# Shaping a minibinder for a TetR family regulator

The target is the C-terminal domain-containing protein of a Streptomyces TetR family transcriptional regulator: MERGSLYGTFGDKRRFYLEAVRLYWDVYERHLTAALDTGPLLPALREILTHPVRLDELISDMGVPQGCLVGNTTAELVPQDGDATEVVTRSYRRFTDIVAGALRRAQAAGEVTDTSSPEAQAQLLLYIVQGLSLVSRAGLDRTAALAAIDTALDGLRA

The starting binder has 66 residues: DDDELDVAMLVAAVVQALFRYDDEERAERLARKLIKIAERVANKEMSLEEAKKELIEILREVNSDR

A model of the two together, with the target as the first chain:
């Protein structure tokens, strides 16, 4: 249940934080896999890409840090923290693997353009979601964010 | 599933807020509360809607002390 001493000293605080990043990613990965497993891909991707907008809606008035936990960890602790580097690198790889698999199926089905590889398309989507999440720390224009997401998805359409 | 992701995003927000929180003893108490919420959700002892409310309360507590 608890993984030993999760909190106490400076090292325990850092270890607690990184375990929380791992747990967050596990939940996100399950959601991502389930969302992209069935149905048309582009609407499911839209839902995934709008997560920063949903987070802004939930907490923007609370005065707490925004952005993606994985992305924020990257900016704060990488590359000097080897454990953090491993966690975020794995998270990014898992994201692109899952999304590229779904894009490959969508290309075969004629929903997504096959003029670029599913891997390149997945990498682009990673950069878009991380960039949007980072910029949201400076305040999110929700309408502009949704328009940018729709522009990106239009570029994937077959 | 949207509620599950909302909970995950709120957990992430709590973790980030607690990581920079100055009151270490209170941060530990809130971190243990966070862990219990996660366990109860995983064991289906707490609904996702209840978890969202509890997580929002933690965020409000952290912000009120700043």
């Amino acid at each position: 249940m608890e993984r030993g001493s999760l909190y106490g000293t400076f090292g325990d605080k850092r270890r607690f934080y990184l375990e929380a990043v791992r747990l967050y990613w596990d939940v996100y990965e399950r959601h991502l896999t389930a969302a992209l497993d069935t149905g048309p891909l582009l609407p499911a991707l839209r839902e995934i890409l709008t997560h920063p907008v949903r987070l802004d809606e939930l907490i923007s008035d609370m005065g707490v840090p925004q952005g993606c936990l994985v992305g924020n960890t990257t900016a704060e602790l990488v590359p000097q923290d080897g454990d953090a580097t491993e966690v975020v690198t794995r998270s990014y790889r898992r994201f692109t693997d899952i999304v590229a698999g779904a894009l490959r199926r969508a290309q075969a089905a004629g929903e997504v353009t096959d003029t670029s590889s599913p891997e390149a398309q997945a990498q682009l989507l990673l950069y878009i979601v991380q960039g949007l999440s980072l910029v949201s720390r400076a305040g999110l224009d929700r309408t502009a964010a949704l328009a940018a997401i729709d522009t990106a998805l239009d570029g994937l359409r077959a | 599933d949207d509620d599950e992701l909302d909970v995950a995003m709120l957990v992430a927000a709590v973790v980030q807020a607690l990581f920079r929180y100055d009151d270490e003893e209170r941060a530990e108490r809130l971190a243990r509360k966070l862990i219990k919420i996660a366990e109860r959700v995983a064991n289906k002892e707490m609904s996702l809607e209840e978890a969202k409310k509890e997580l929002i309360e933690i965020l409000r507590e952290v912000n009120s002390d700043r």

The site is mostly helical. The binder's first helix runs past the target's Tyr24, Val27, His51, Leu55 and Leu69, its second faces target Phe16, and its third meets the target loop around Met62. Nothing here is measured in a laboratory: structures and binding outcomes are all computational predictions.

Each variant is made from, and compared with, the best design so far, called the template. Replacements are always in the binder.

## The first helix and its neighbours

Q: Ala8 to Leu enlarges a residue resting on target Tyr24 and Val27. We need a binder at least as good as the template. Does this variant clear that bar?

A: Yes, it is predicted to surpass it and becomes the template. Leu8 keeps both contacts and reaches target Tyr28, which binder Leu5 releases. The larger hydrophobic side chain probably fills this patch better.

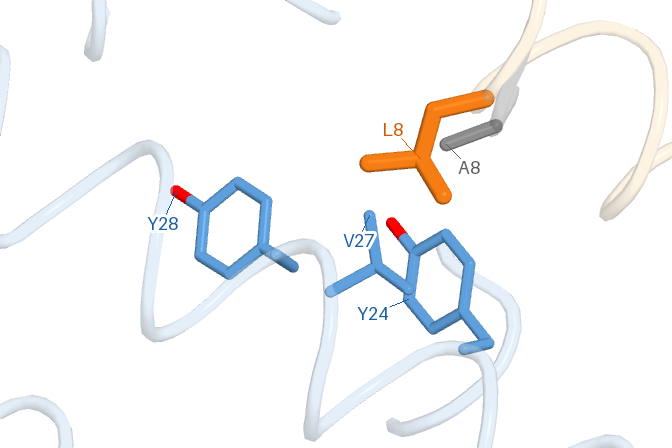
Ala8 to Leu beside target Tyr24, Val27 and Tyr28, with the old side chain gray, the new one orange and target residues blue. Dashes in these pictures mark polar contacts in a single prediction; a bond that most other predictions lack is treated as absent in the text.

Q: Take Leu10 to Phe, Gln16 to Leu and Tyr21 to Gln. Leu10 grazes target Ile59, Gln16 touches target Leu69 and hydrogen-bonds to Asn72, and Tyr21 makes a backbone hydrogen bond with target Lys13. Keep or toss?

A: Toss; predicted binding worsens sharply. Phe10 packs against target Leu58 and Ile59, and Gln21 retains the backbone bond. Leu16 adds target Pro65 but cannot hydrogen-bond to Asn72, one possible cost among these replacements.

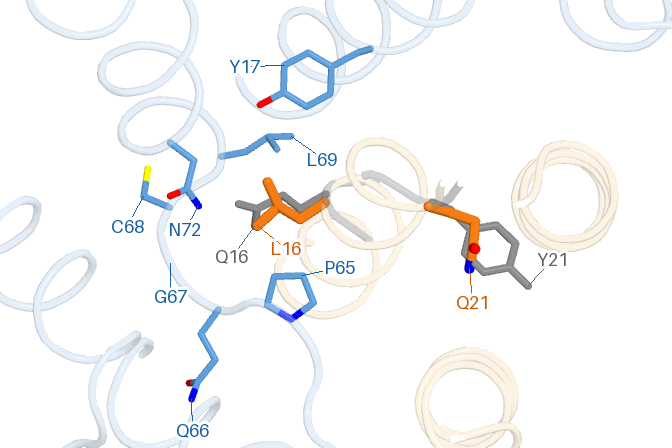
Gln16 to Leu and Tyr21 to Gln, with target Pro65, Leu69 and Asn72.

Q: Leu5 touches target His51, Val15 touches target Tyr17 and Ala20, and Phe19 lies against target Lys13 and Tyr17. Is the interaction likely to be reinforced by Leu5 to Tyr, Val15 to Tyr and Phe19 to Ala?

A: No, it is likely to be badly undermined. The binder cannot be placed reliably, so there are no new contacts to interpret. Crowding by the tyrosines and loss of the phenylalanine ring are both plausible causes.

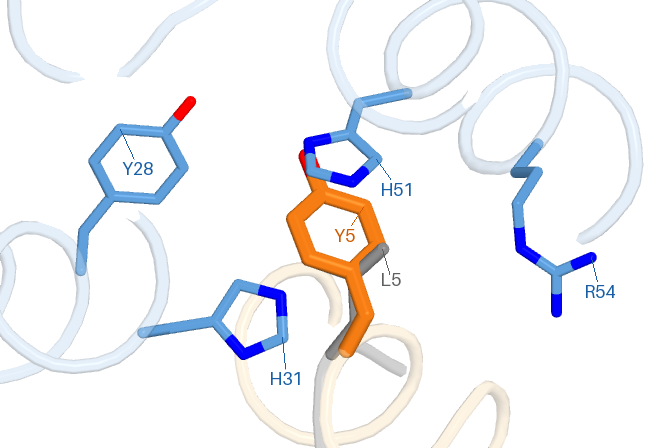
Leu5 to Tyr, with target Tyr28, His31, His51 and Arg54.

Q: Asp6 touches target Leu58 and forms a salt bridge with Arg54, Leu8 covers target Tyr24, Val27 and Tyr28, and Met9 meets target His51, Arg54 and Leu55. Do Asp6 to Leu, Leu8 to Tyr and Met9 to Tyr reduce affinity?

A: Yes, computed affinity decreases. Leu6 loses the salt bridge, although binder Asp2 picks it up. Tyr8 holds only target Val27, while Tyr9 meets target Tyr24, His51 and Leu55. Adjacent rigid rings may fit this surface poorly.

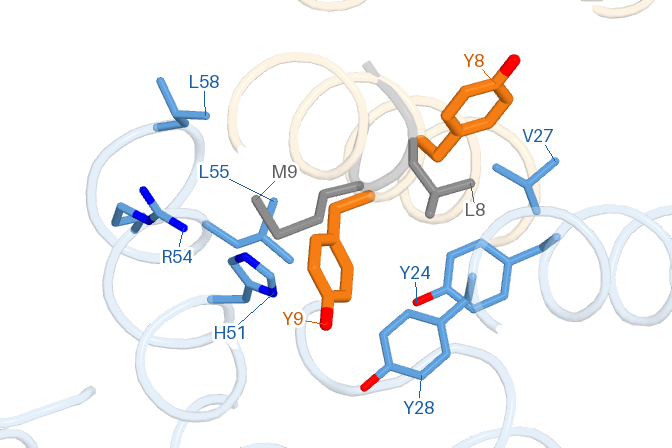
Met9 to Tyr and Leu8 to Tyr, with target Tyr24, Val27, His51 and Leu55.

Q: Ala12 sits against target Tyr24 and Leu69. Claim: Ala12 to Gly makes a better binder. Agree or disagree?

A: Disagree; it is predicted to be about equal. Gly12 only brushes those residues, but binder Val15 now reaches target Leu69, perhaps compensating for the missing methyl group.

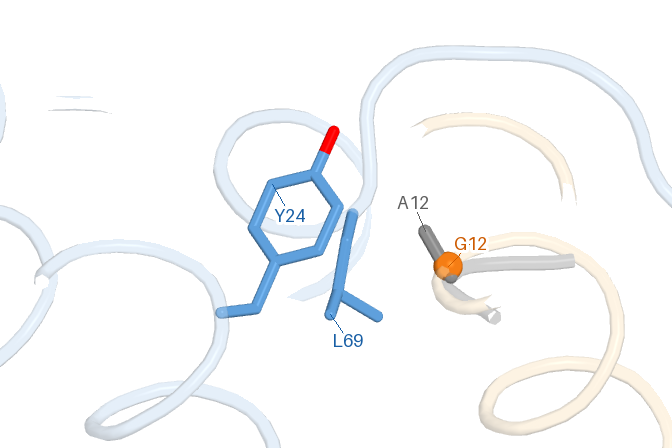
Ala12 to Gly, with target Tyr24 and Leu69.

## Across the three helices

Q: Consider Asp6 to Glu, Glu24 to Ala and Leu59 to Phe. Asp6 pairs with target Arg54 and touches Leu58, Glu24 has no stable partner, and Leu59 rests on target Met62 and Val64. Does this variant at least match the template?

A: No, it falls short in the prediction. Glu6 keeps the salt bridge but leaves target Leu58, and Ala24 skims target Tyr7. Phe59 trades target Met62 for Ile59, possibly a poorer fit against the loop.

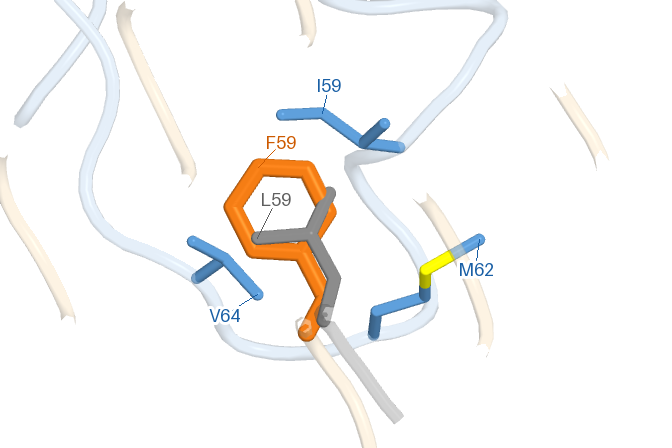
Leu59 to Phe, with target Ile59, Met62 and Val64.

Q: Now combine Leu5 to Gln, beside target His51, with Asp6 to Glu, beside target Arg54 and Leu58, and Glu24 to Val, at the unengaged position. Keep or toss?

A: Either; modelled binding is essentially unaffected. Gln5 hydrogen-bonds to target His31 and His51, and Val24 meets target Tyr7, perhaps offsetting the salt bridge that Glu6 loses here. Glu6 can be tolerated, which casts more suspicion on the previous variant's other replacements.

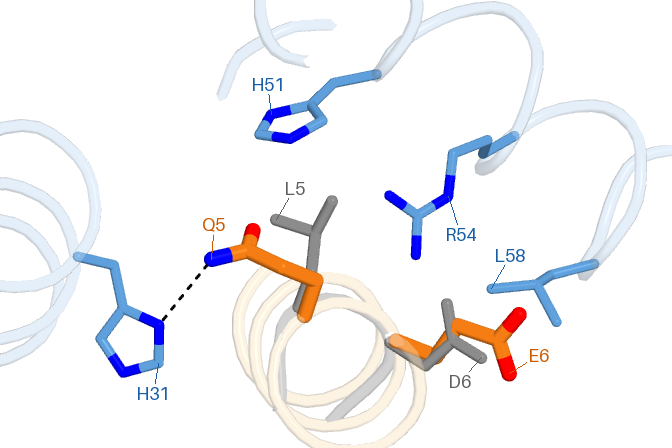
Leu5 to Gln and Asp6 to Glu, with target His31, His51, Arg54 and Leu58.

Q: Phe19 contacts target Lys13 and Tyr17, and Ile56 contacts target Met62. Are Phe19 to Met and Ile56 to Met likely to reinforce the interaction?

A: No, it is likely left as is. Both methionines preserve the packing, and Met19 adds target Phe16, while backbone bonds to target Lys13 and a salt bridge to target Glu76 disappear. Gains and losses may cancel.

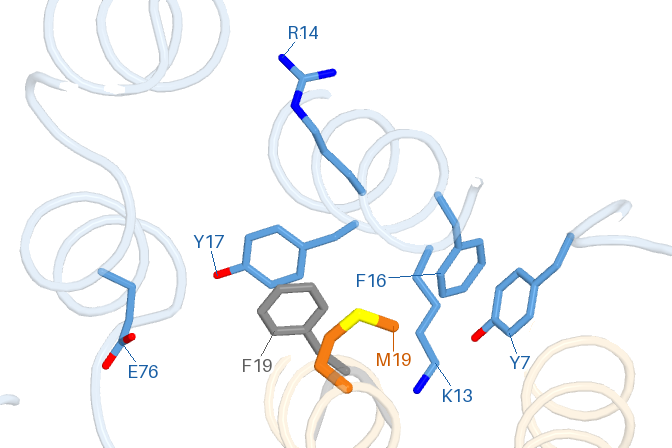
Phe19 to Met, with target Lys13, Phe16 and Tyr17.

Q: Arg20 forms a salt bridge with target Glu76, and Asn63 hydrogen-bonds to the backbone of target Met62. Do Arg20 to Met and Asn63 to Asp reduce affinity?

A: No, predicted affinity holds steady. Met20 gives up the bridge, and Asp63 bonds to the backbone of target Gly63 instead. That bridge appears dispensable in this setting.

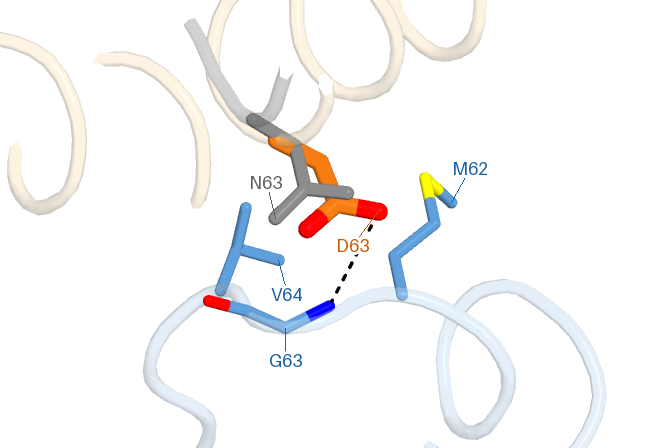
Asn63 to Asp, with target Met62, Gly63 and Val64.

Q: Asp1 makes only glancing contact with target His31. Claim: Asp1 to Ser improves on the template. Agree or disagree?

A: Disagree; the computed result is about the same. Ser1 is equally detached, so this terminal side chain probably contributes little.

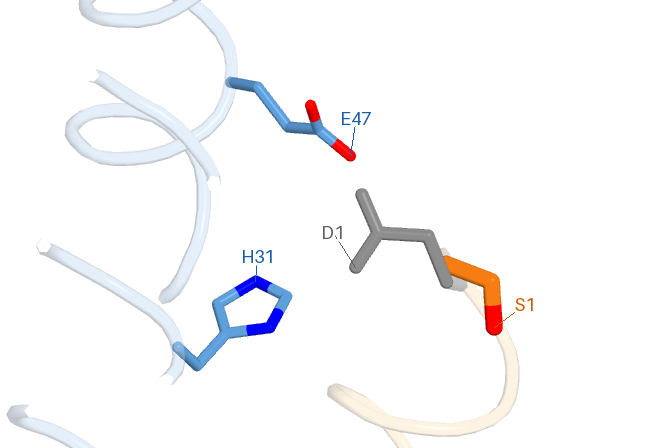
Asp1 to Ser, with target His31 and Glu47.

Q: Try Asp1 to Leu, near target His31, Leu34 to Ile, which has no lasting target contact, and Ile56 to Phe, on target Met62. Is this variant at least the template's equal?

A: No, it is predicted to fall short. Leu1 grazes target Glu47, Ile34 stays unengaged, and Phe56 adds target Leu58. These contacts do not explain the decline.

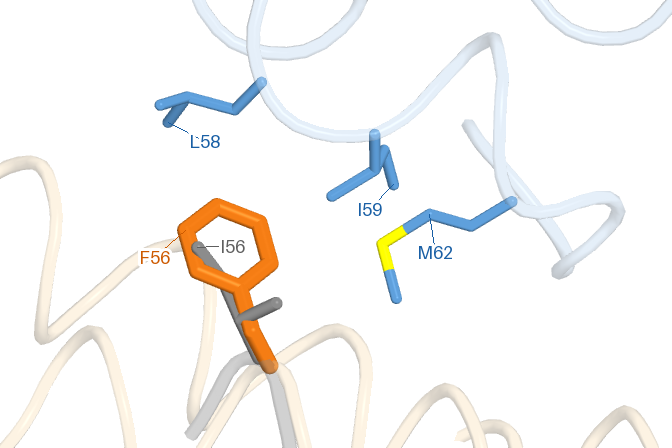
Ile56 to Phe, with target Leu58, Ile59 and Met62.

## Along the first helix

Q: Gln16 packs against target Leu69 and Asn72 and hydrogen-bonds to the latter. Gln16 to Val: keep or toss?

A: Toss; expected binding worsens. Val16 hardly reaches either residue and has no polar tip. With the earlier leucine variant, this suggests that the position needs reach and a hydrogen-bonding group.

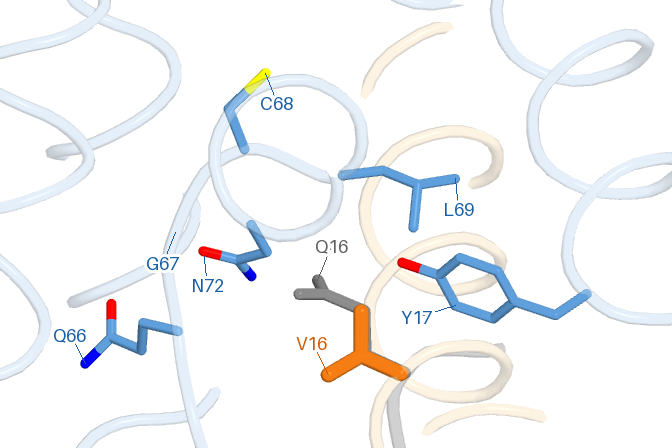
Gln16 to Val, with target Tyr17, Leu69 and Asn72.

Q: Arg20 pairs with target Glu76, and Tyr21 has a backbone bond with target Lys13. Are Arg20 to Trp and Tyr21 to His likely to strengthen the interaction?

A: No, it probably stays as it is. Trp20 leans on target Glu76 without a charge pair, and His21 only skirts target Lys13. Again the salt bridge seems optional.

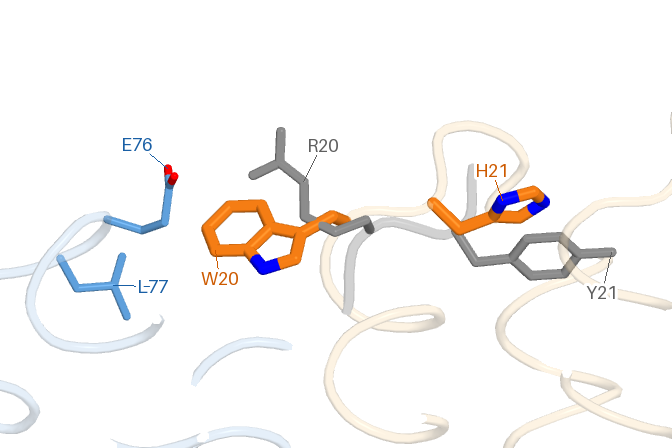
Arg20 to Trp and Tyr21 to His, with target Glu76 and Leu77.

Q: Leu5 touches target His51, Ala12 touches target Tyr24 and Leu69, and Leu18 brushes target Lys13. Do Leu5 to Arg, Ala12 to Gly and Leu18 to Gly reduce affinity?

A: Yes, modelled affinity drops. Arg5 pairs with target Glu47 but approaches the positive target Arg54, and neither glycine makes firm contact. Gly12 is tolerated alone, so repulsion or a helix loosened by a further glycine may be responsible.

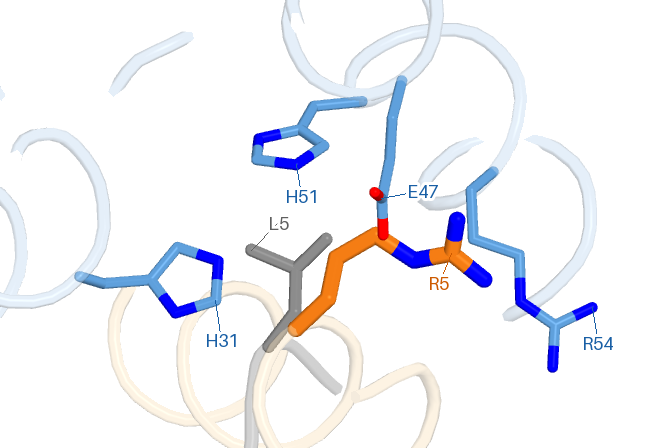
Leu5 to Arg, with target Glu47, His51 and Arg54.

Q: Asp2 touches target Arg54 near the like-charged Glu47, and Gln16 engages target Leu69 and Asn72. Claim: Asp2 to Tyr with Gln16 to Tyr makes a better binder. Agree or disagree?

A: Agree, it is predicted to bind better and becomes the template. Tyr16 spreads across target Tyr17, Pro65, Leu69 and Asn72 and hydrogen-bonds to target Glu76, combining broad packing with a polar tip. Tyr2 makes no stable contact, but removing the acid may also relieve repulsion.

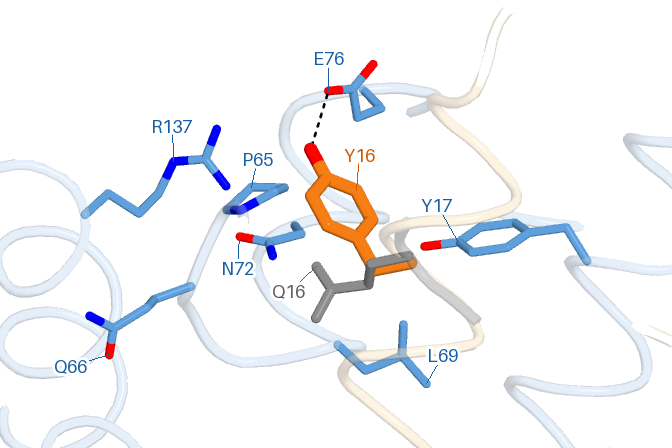
Gln16 to Tyr, with target Tyr17, Pro65, Leu69, Asn72 and Glu76.

## The first helix with the second and third

Q: Met9 meets target His51, Arg54 and Leu55, Phe19 now touches target Tyr17 and Leu77, and Ile35 touches target Leu6 and Phe16. Do Met9 to Leu, Phe19 to Tyr and Ile35 to Val together meet the template's standard?

A: Yes, the variant surpasses it in the prediction and is the new template. Leu9 shifts from target His51 toward Leu58, perhaps suiting the leucine-rich patch. Tyr19 keeps target Tyr17 and its backbone bond with Lys13, and Val35 keeps target Phe16. The credit cannot be divided.

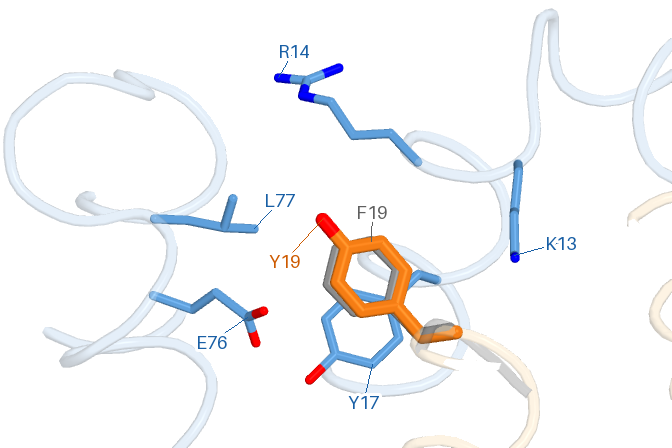
Phe19 to Tyr, with target Lys13, Tyr17, Glu76 and Leu77.

Q: Take Ala12 to Gly, Tyr16 to Gln and Asp65 to Ser. Ala12 rests on target Tyr24 and Leu69, Tyr16 spans target Tyr17 to Glu76, and Asp65 has no regular partner. Keep or toss?

A: Toss; computed binding worsens. Gln16 bonds to target Asn72 and the Gly67 backbone but loses target Tyr17, Pro65 and Glu76. Gly12 makes faint contact, and Ser65 remains free. Since Gly12 was tolerated earlier, the missing ring is the leading suspect.

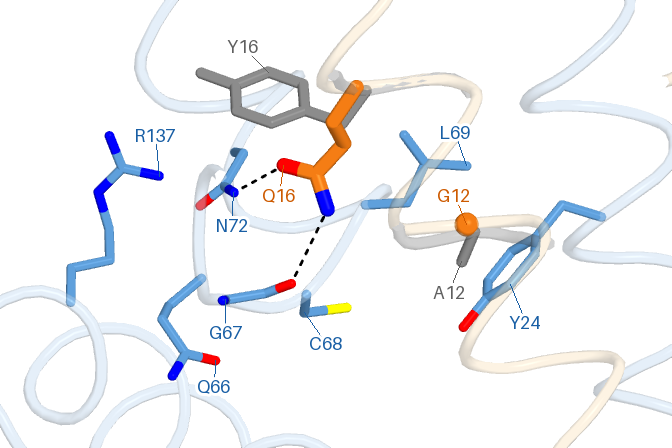
Tyr16 to Gln and Ala12 to Gly, with target Tyr24, Gly67, Leu69 and Asn72.

Q: Arg32 lies against target Leu6, and Ile56 against target Met62. Are Arg32 to Phe and Ile56 to Trp likely to reinforce the interaction?

A: No, it is likely unchanged. Phe32 only grazes target Leu6, and Trp56 keeps target Met62. The extra aromatic surface apparently finds little more to cover.

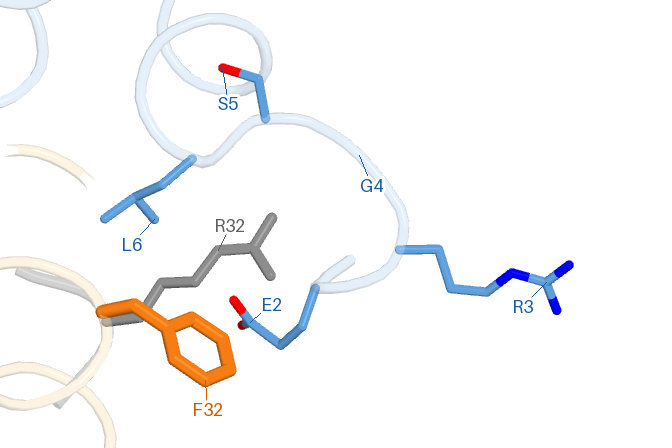
Arg32 to Phe, with target Ser5 and Leu6.

Q: Ala12 contacts target Tyr24 and Leu69, and Arg32 contacts target Leu6. Do Ala12 to Arg and Arg32 to Asp reduce affinity?

A: Yes, predicted affinity falls steeply. Arg12 puts a long, charged side chain against the same largely hydrophobic partners, which may force the helix to shift. Asp32 disengages, and binder Val35 loses target Phe16. Either replacement could contribute.

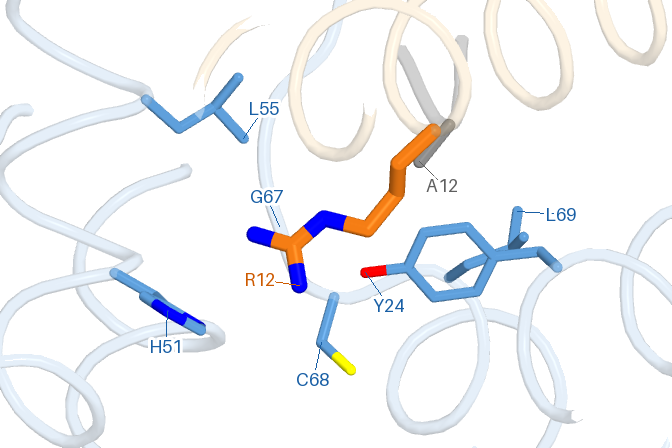
Ala12 to Arg, with target Tyr24, Leu55 and Leu69.

## What this target asks of a binder

The best design overall carries Asp2 to Tyr, Ala8 to Leu, Met9 to Leu, Gln16 to Tyr, Phe19 to Tyr and Ile35 to Val, and is predicted to bind far better than the starting binder: DYDELDVLLLVAAVVYALYRYDDEERAERLARKLVKIAERVANKEMSLEEAKKELIEILREVNSDR

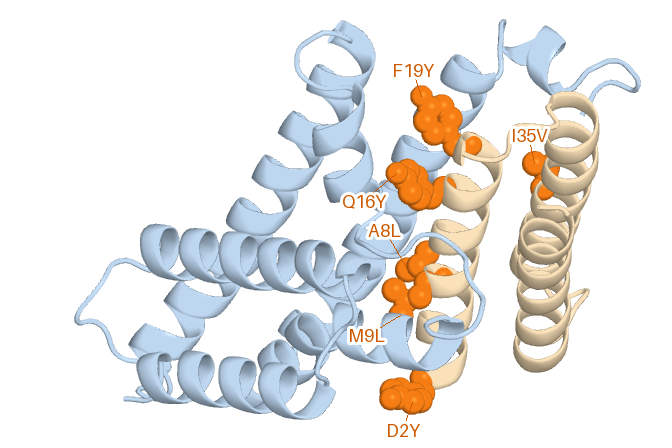
The final complex, with the target pale blue, the binder pale orange and side chains that differ from the start as orange spheres.

The predictions favor an interface led by the binder's first helix. Leucine at position 8, the one improvement shown in isolation, covers target Tyr24, Val27 and Tyr28. Leucine at 9 appears to suit target Leu55 and Leu58, and a small residue at 12 fits against target Tyr24 and Leu69. Position 16 favors a long side chain with a polar tip, most of all tyrosine reaching target Glu76. Val15 and Tyr19 cover target Tyr17.

The other helices add hydrophobic support, with binder Ala31 and Val35 on target Phe16 and binder Leu59 on target Met62 and Val64. Binder positions 1, 20 and 56 accept varied side chains in some combinations.

The clearest thing to avoid is valine at 16. Variants with leucine there, arginine at 12, tyrosines at both 8 and 9, or tyrosine at 15 with alanine at 19 also fare worse in the predictions, although accompanying replacements may share the blame.